# Mutations in a minibinder designed against a DUF5615 family PIN-like protein

The target was a DUF5615 family PIN-like protein from Caldilineaceae.

Target sequence: MGPRFLLDEHVNPAIQRQLQRRSLDLMVRRVGETGAPPKGTPDPELLAWAETERFVLVSEDRSTLPDCLRARLDGGGHSYGILWIRPGTTVGRLIEELFLIWQVCEEDEFRDRGIYIPL

Starting minibinder: SRRRLLRDILKAYKRVYDYLGLDLDDDEESEQNIEQAKKFYKKLKKKIKELKEEEEEEEEEEEE

Structure prediction before any mutation:
Amino acid sequence: MGPRFLLDEHVNPAIQRQLQRRSLDLMVRRVGETGAPPKGTPDPELLAWAETERFVLVSEDRSTLPDCLRARLDGGGHSYGILWIRPGTTVGRLIEELFLIWQVCEEDEFRDRGIYIPL
Amino acid sequence: SRRRLLRDILKAYKRVYDYLGLDLDDDEESEQNIEQAKKFYKKLKKKIKELKEEEEEEEEEEEE
Repeated sequence: MGPRFLLDEHVNPAIQRQLQRRSLDLMVRRVGETGAPPKGTPDPELLAWAETERFVLVSEDRSTLPDCLRARLDGGGHSYGILWIRPGTTVGRLIEELFLIWQVCEEDEFRDRGIYIPL
Repeated sequence: SRRRLLRDILKAYKRVYDYLGLDLDDDEESEQNIEQAKKFYKKLKKKIKELKEEEEEEEEEEEE
């Protein structure tokens, strides 16, 4: 079963819509939508929610999440991972990358790691 | 749809192959991402094989 994506509140909303158009089986949520954490949720709570609900976090902001991930792991917690969007990545390139990751990777591919994408 | 997926995977396979062939400086931050890209490359290769095998099975069933 492929990764489930939680898009950070700053990620272009078109990415969610285009991924869903490619497959209804691909689970993608945005921070701030119904059923997902509200906008402004502190990063530690966001990581805890993502672990419970089995989401890989997709984010443009690398300033605070690395420290929060480390603290979570040091405290015995885990993560399905964080995907950092490389600066300058176009919307189309990101959609292609996430779709292919979903197609070929297992849900736990990025466990306890932060990885820059595209790969 | 399956044929389109195979085409898209082949394009990504070529792109990742080209990326891994670059003569990049090995710093500690890049090594983790390079290792992940190598894993991704292998998964793309496996998926290509699976999709071709599924196409072959469907052709055999239709001939019966």

All structures described here, and all gains, losses and neutral effects, were computed rather than measured.

## Q32L/Q36R

The Q32L/Q36R mutant was predicted to impair binding severely relative to the starting sequence, which remained the working design. Both positions lay in the binder's second helix. Q32 had only grazed target G114 and I115, whereas Q36 had hydrogen-bonded to target E109 and rested against F110, I115 and L119. The mutant could not be placed reliably on the target. Arginine may have been too long for the space around position 36, but the two mutations could not be judged separately.

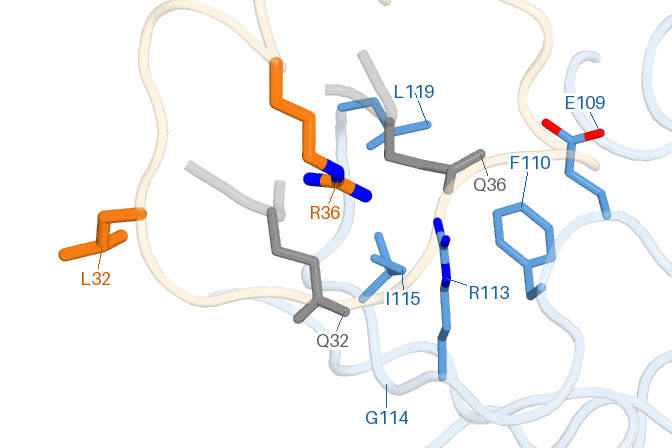
Q32L/Q36R overlaid on the earlier pose near target E109, F110, R113 and I115, with old side chains in gray, new ones in orange and target residues in blue. Each close-up shows one of several predicted models, with close polar atoms joined by dashes; the discussion ignores those that don't recur across predictions.

## D8A/K43V

Combining D8A with K43V was also predicted to impair binding greatly, and the pair was discarded. D8, in the first helix, had lightly brushed target L100. K43, in the second, had lain along target V104 and C105 and formed a salt bridge with E109. No dependable model of the complex emerged. Valine has neither lysine's reach nor its charge, so loss of the bridge was a plausible cause, although D8A may have contributed.

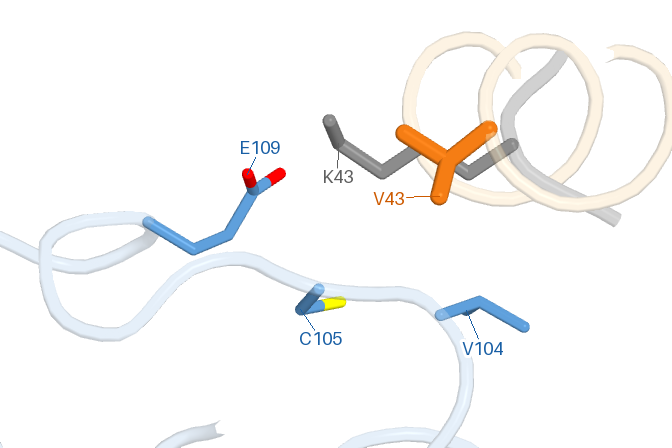
K43V superimposed on the earlier pose beside target V104, C105 and E109.

## A12I

A12I was predicted to impair binding sharply and was not kept. The first-helix alanine had made marginal contact with target L100, and with isoleucine the binding mode became uncertain. A larger hydrophobic side chain might seem suited to a neighboring leucine, but this position may have had little room for one.

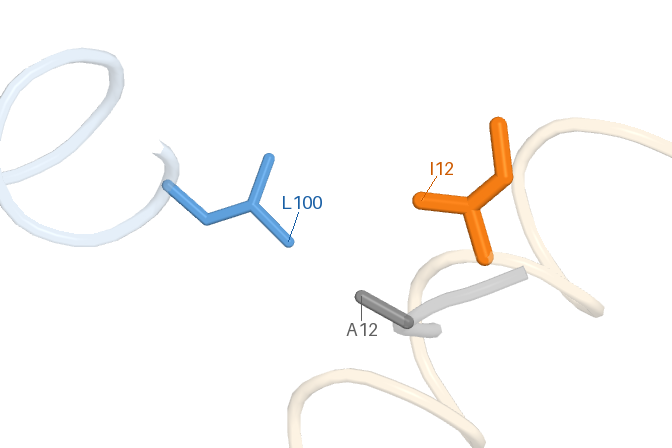
A12I overlaid on the earlier pose next to target L100.

## R15K

Although it preserved the charge, R15K was predicted to impair binding strongly and was rejected. R15, in the first helix, had formed a salt bridge with target E97 while lying against the similarly charged target R93. The lysine mutant had no well-defined position on the target. Arginine's flat guanidinium group can stack against another arginine and donate hydrogen bonds in several directions, which lysine may have been unable to reproduce.

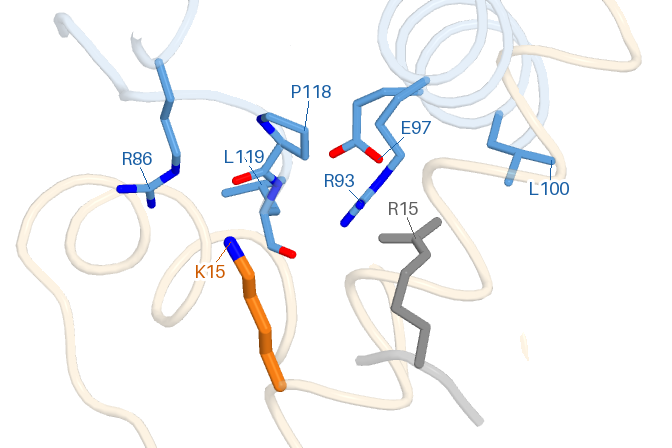
R15K superimposed on the earlier pose, with target R93, E97 and L100 among the residues shown.

## D8T/K47Q

The working design was retained over D8T/K47Q, which was predicted to impair binding by a wide margin. Binder D8 had been at the fringe of target L100, and K47, in the second helix, had leaned on target V104. The mutant's placement was unreliable. Glutamine may have covered the valine less well than lysine's hydrocarbon stem, and threonine is poorly suited to helices, but neither explanation was isolated.

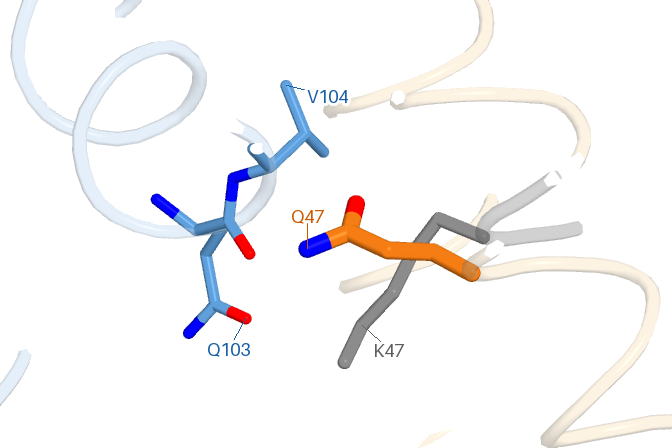
K47Q overlaid on the earlier pose near target Q103 and V104.

## L44M/K47Q

L44M/K47Q was likewise predicted to impair binding heavily and was dropped. Both second-helix residues had contacted target V104, and changing them together left no credible model of the complex. The more flexible methionine and the polar glutamine may have fitted less closely around that valine. K47Q had now appeared in two unfavorable mutants, but always with a partner, so its own effect remained unknown.

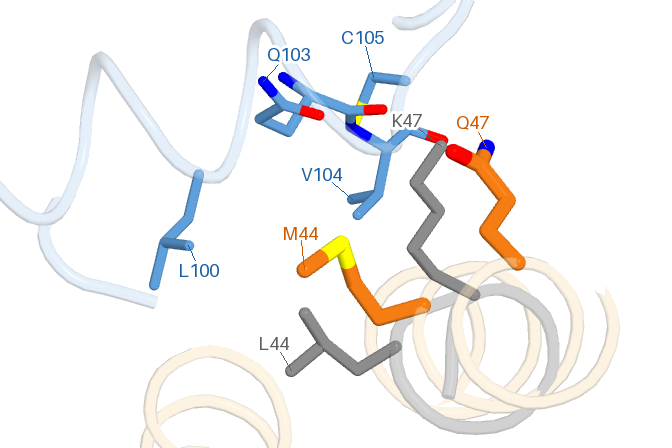
L44M/K47Q superimposed on the earlier pose around target L100, Q103, V104 and C105.

## A12S

A12S was predicted to impair binding, though less drastically than A12I, and was not adopted. The slight contact between binder A12 and target L100 again gave way to an uncertain binding mode. Serine is small but polar, and it stabilizes helices less than alanine does. Together, the two mutants suggested that this position needed a side chain that was both small and nonpolar.

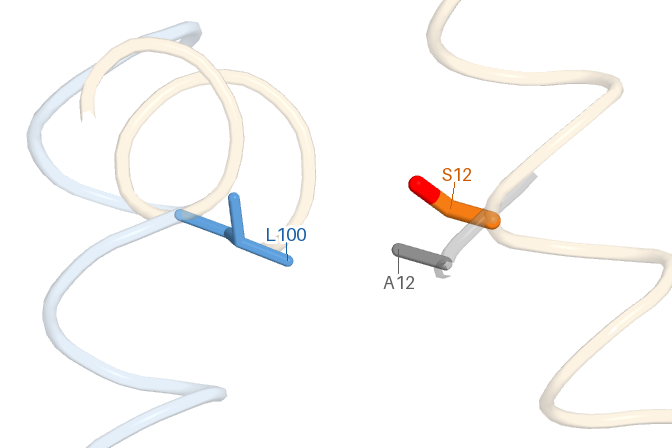
A12S overlaid on the earlier pose beside target L100.

## Q36G/A37M

Mutating two adjacent second-helix residues, as Q36G/A37M, was predicted to impair binding markedly, leaving the working design unchanged. Glycine removed the side chain that had hydrogen-bonded to target E109 and contacted F110, I115 and L119. Methionine added bulk where A37 had just reached target L119. The mutant could not be positioned with confidence, and lost contacts, a weakened helix or crowding could each have been responsible.

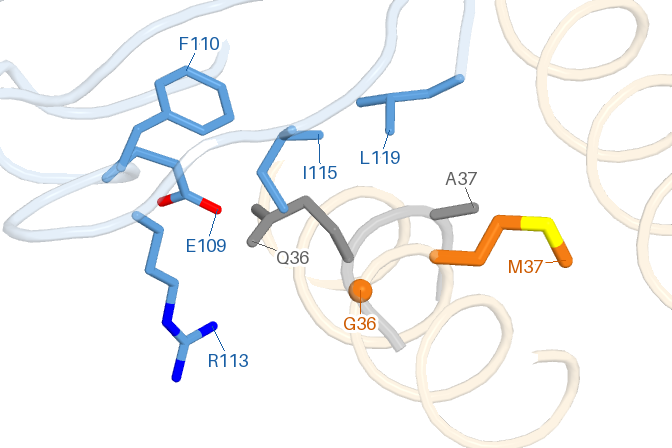
Q36G/A37M superimposed on the earlier pose near target E109, F110, I115 and L119.

## D8L/Y19M

D8L/Y19M was predicted to impair binding substantially and was set aside. These first-helix residues had been peripheral, with D8 skimming target L100 and Y19 skimming target R86 and L119. No trustworthy complex was obtained for the mutant. Such faint original contacts did not explain so large an effect.

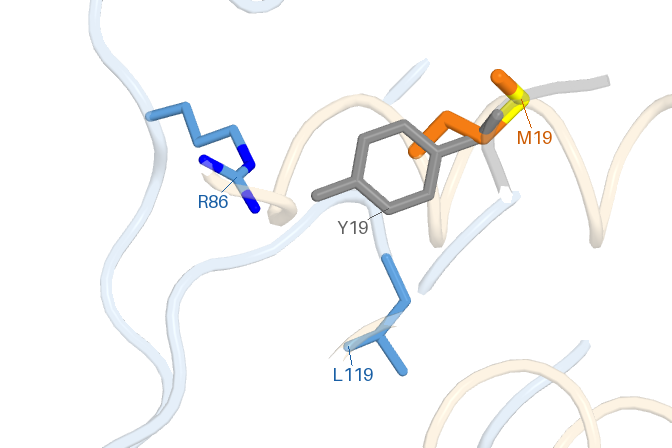
Y19M overlaid on the earlier pose beside target R86 and L119.

## N33V/K43R

For N33V/K43R, the prediction was severely impaired binding, and neither mutation was carried forward. N33, in the second helix, had rested on target Y116 and hydrogen-bonded to its backbone, a bond that a valine side chain cannot make. Arginine kept the charge with which K43 had engaged target E109, but changed the shape presented to V104 and C105. The binding mode was unresolved. Loss of the backbone bond was a reasonable, though unproven, explanation.

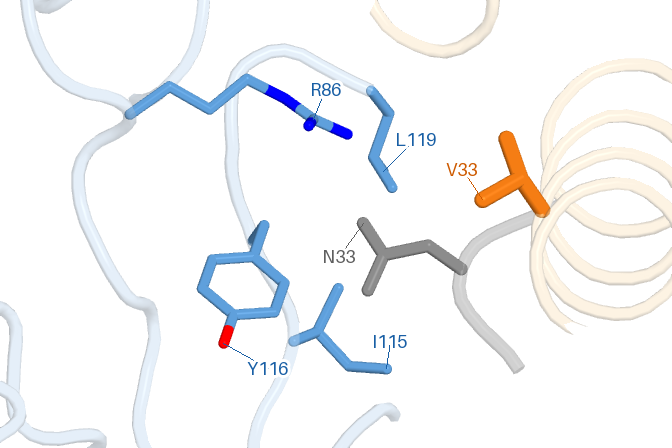
N33V superimposed on the earlier pose near target R86, I115, Y116 and L119.

## Q32E

Q32E was predicted to improve binding greatly and became the working design. Where the glutamine had only grazed target G114 and I115, the glutamate settled against R113 and I115 and formed a salt bridge with R113. The two side chains are nearly identical in size, so the gain probably came from the negative charge. That charge may also have offset the repulsion between target R113 and nearby binder K39.

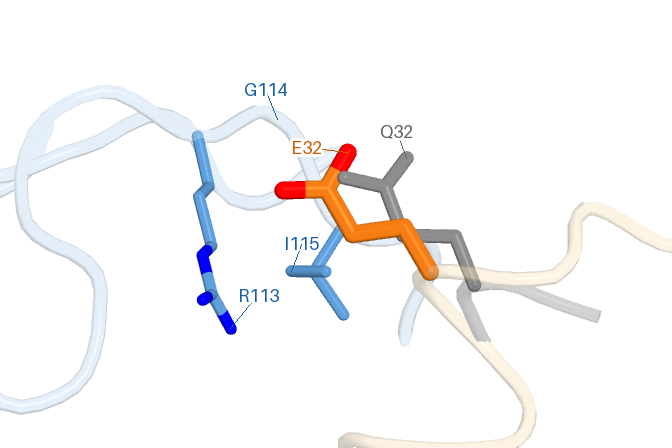
Q32E with target R113, G114 and I115.

## R15Q

In this new background, R15Q was predicted to impair binding strongly and was rejected. Binder R15 had still lain against target R93, although its salt bridge with E97 was absent from the working design's model. Glutamine removed the pairing of like charges, yet the mutant lacked a reliable placement. As with R15K, the result suggested that arginine's length and flat end mattered more than any repulsion it incurred.

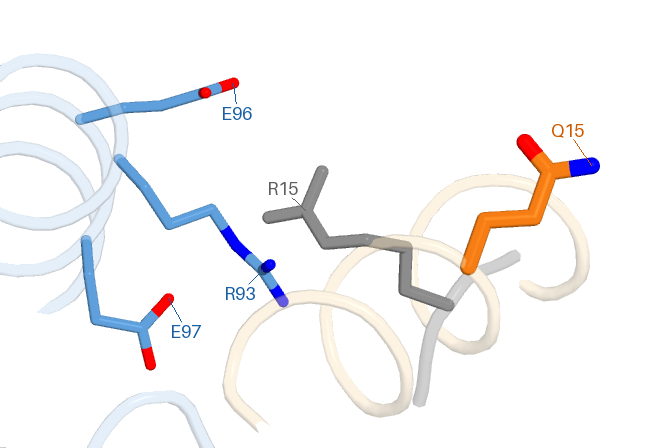
R15Q overlaid on the earlier pose near target R93, E96 and E97.

## A12P/E32D

A12P/E32D was predicted to impair binding profoundly, and the Q32E design stood. Proline, replacing the alanine near target L100, probably distorted the first helix. Aspartate kept the charge of binder E32 but, being one methylene shorter, may have reached target R113 and I115 poorly. With no dependable structure and two simultaneous changes, aspartate's own suitability was left open.

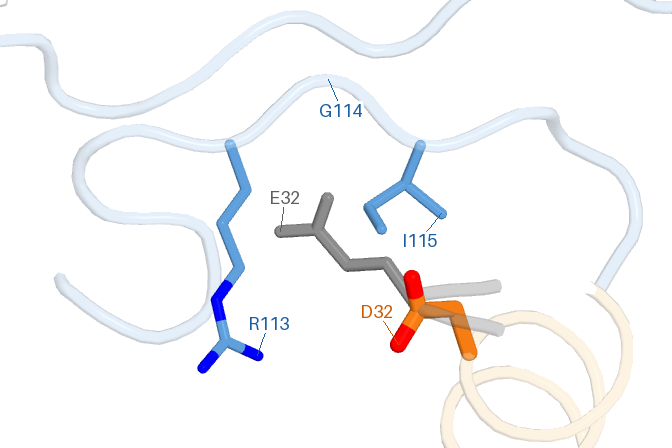
E32D superimposed on the earlier pose beside target R113, G114 and I115.

## R15N/V16H

The first-helix pair R15N/V16H was predicted to impair binding to a large degree and was not retained. Asparagine was probably too short to reproduce the contact of R15 with target R93, while histidine put a polar ring where V16 had brushed target L119. The mutant's orientation on the target was uncertain. The outcome agreed with the other position 15 mutants, although V16H could have shared the responsibility.

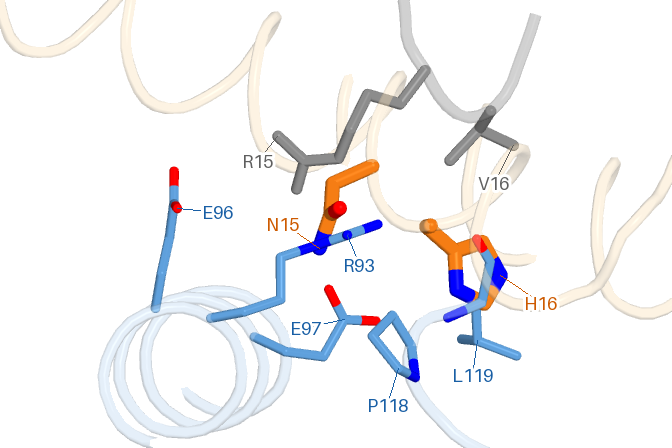
R15N/V16H overlaid on the earlier pose near target R93, E96, E97, P118 and L119.

## E32L

On its own, E32L was predicted to impair binding severely, so glutamate stayed. Leucine could offer a hydrophobic surface to target I115 but could not replace the salt bridge with R113, and no convincing complex was found. Since glutamine had also fared much worse than glutamate, charge appeared to count for more than hydrophobicity here.

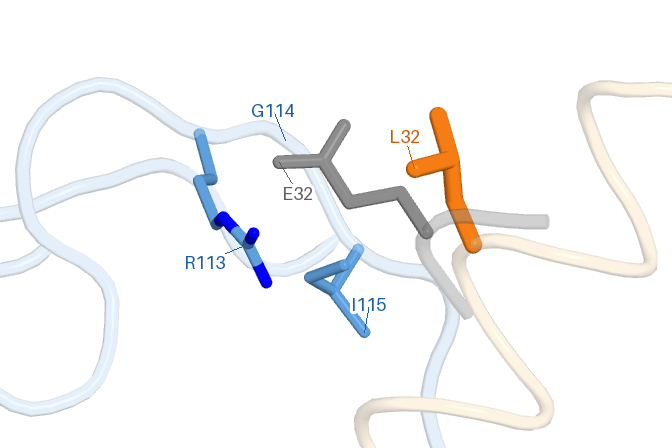
E32L with target R113, G114 and I115.

## K39R/K43E

K39R/K43E was predicted to impair binding considerably and was discarded. K39, in the second helix, had sat near the like charge of target R113, and arginine preserved that charge. K43E, by contrast, put an acid where lysine had paired with target E109 and covered V104 and C105. The mutant could not be located reliably on the target. Repulsion from E109 was the likelier cause, though it was not tested alone.

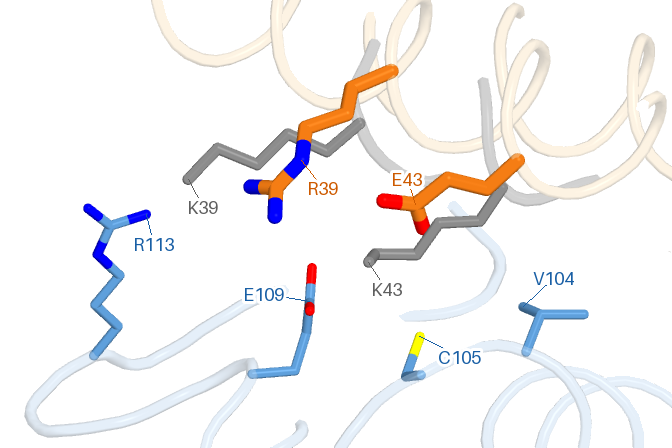
K39R/K43E superimposed on the earlier pose near target V104, C105, E109 and R113.

## N33Q/K39R

N33Q/K39R was predicted to improve binding and replaced the working design. Q33 kept the asparagine's contact with target Y116 and the hydrogen bond to its backbone, but no longer rested against I115. R39 remained near target R113 and added a salt bridge with E109. Elsewhere, binder R15 gained a salt bridge with target E96, and binder F40 lost contact with target L100. The longer side chains may have suited the spacing across the interface, but the gain could not be assigned to either mutation.

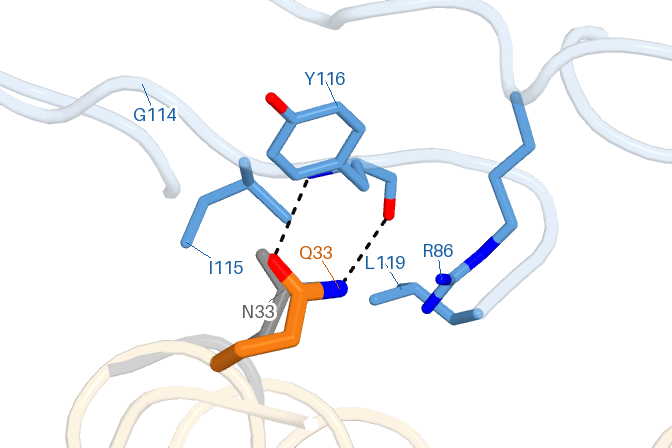
N33Q with target R86, G114, I115, Y116 and L119.

## D8M/I9L

Adding D8M/I9L was predicted to improve binding further, and this mutant became the working design. Binder D8 had by then been sitting near the like charge of target E96. Methionine removed that repulsion and lay across E96, F99 and L100. Next to it in the first helix, L9 made firm contact with target L100, whereas I9 had only skirted L100 and V104. Binder R15 also regained contact with target R93.

Better coverage of this hydrophobic patch probably helped, although the mutations were not separated. Alanine, threonine and leucine at position 8 had all appeared in unfavorable mutants, each with another partner and in the starting background, so removing the acid did not guarantee a gain.

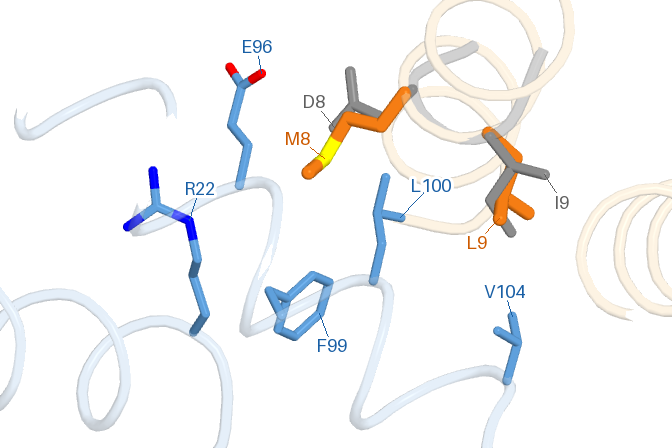
D8M/I9L with target R22, E96, F99, L100 and V104.

## R39Q

R39Q was predicted to leave binding essentially unchanged, and the working design kept its arginine. Glutamine gave up the salt bridge with target E109, retaining only a glancing contact, but also escaped the like charge of target R113. These effects may have canceled. The result cautioned against crediting the earlier N33Q/K39R gain to that salt bridge alone.

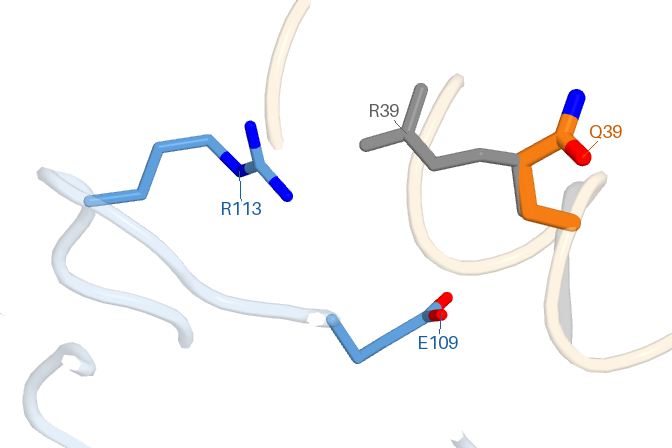
R39Q with target E109 and R113.

## Final design

The best design overall carried D8M/I9L/Q32E/N33Q/K39R. It was predicted to bind far better than the starting minibinder, and its interface was modeled with confidence.

Final sequence: SRRRLLRMLLKAYKRVYDYLGLDLDDDEESEEQIEQAKRFYKKLKKKIKELKEEEEEEEEEEEE

In this model, binder E32 still contacted target R113 and I115, but its salt bridge was absent, as was the one between binder R15 and target E96. Binder Q36 hydrogen-bonded to both target E109 and R113, and E29, in the binder's loop, formed a salt bridge with target R86.

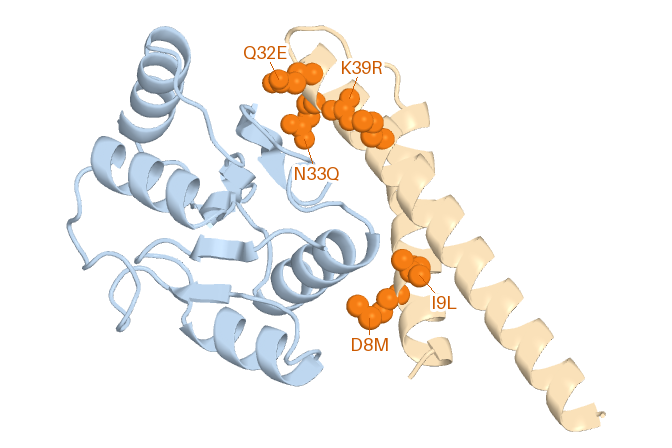
The final complex, with the target in pale blue, the binder in pale orange and side chains that differ from the start as orange spheres.

## What the predictions favored for this target

The predictions favored nonpolar coverage of the target helix bearing F99, L100, I101 and V104. The binder's first helix supplied M8 and L9 at L100, with L5 against target Q103. From the second helix, F40 contacted target I101, V104, C105 and L119, while L44 and the stems of K43 and K47 surrounded V104. L5 and F40 were never mutated, so their importance was inferred from contacts alone.

Around this patch, the preferred chemistry was polar and specific. Single mutations gave the clearest support to glutamate at binder position 32, facing target R113, and arginine at 15, against target R93. They also favored alanine at 12. Paired mutations were consistent with a need for an amide at 33 to bond with the target's Y116 backbone, and for glutamine at 36 and lysine at 43 to engage target E109. Position 39 accepted arginine or glutamine about equally.

The changes to avoid, according to these predictions, were added bulk or polarity at binder position 12, replacement of R15 even by lysine, and an uncharged side chain at 32. Less directly, the predictions argued against losing the hydrogen bonds at 33 and 36 or the positive charge at 43.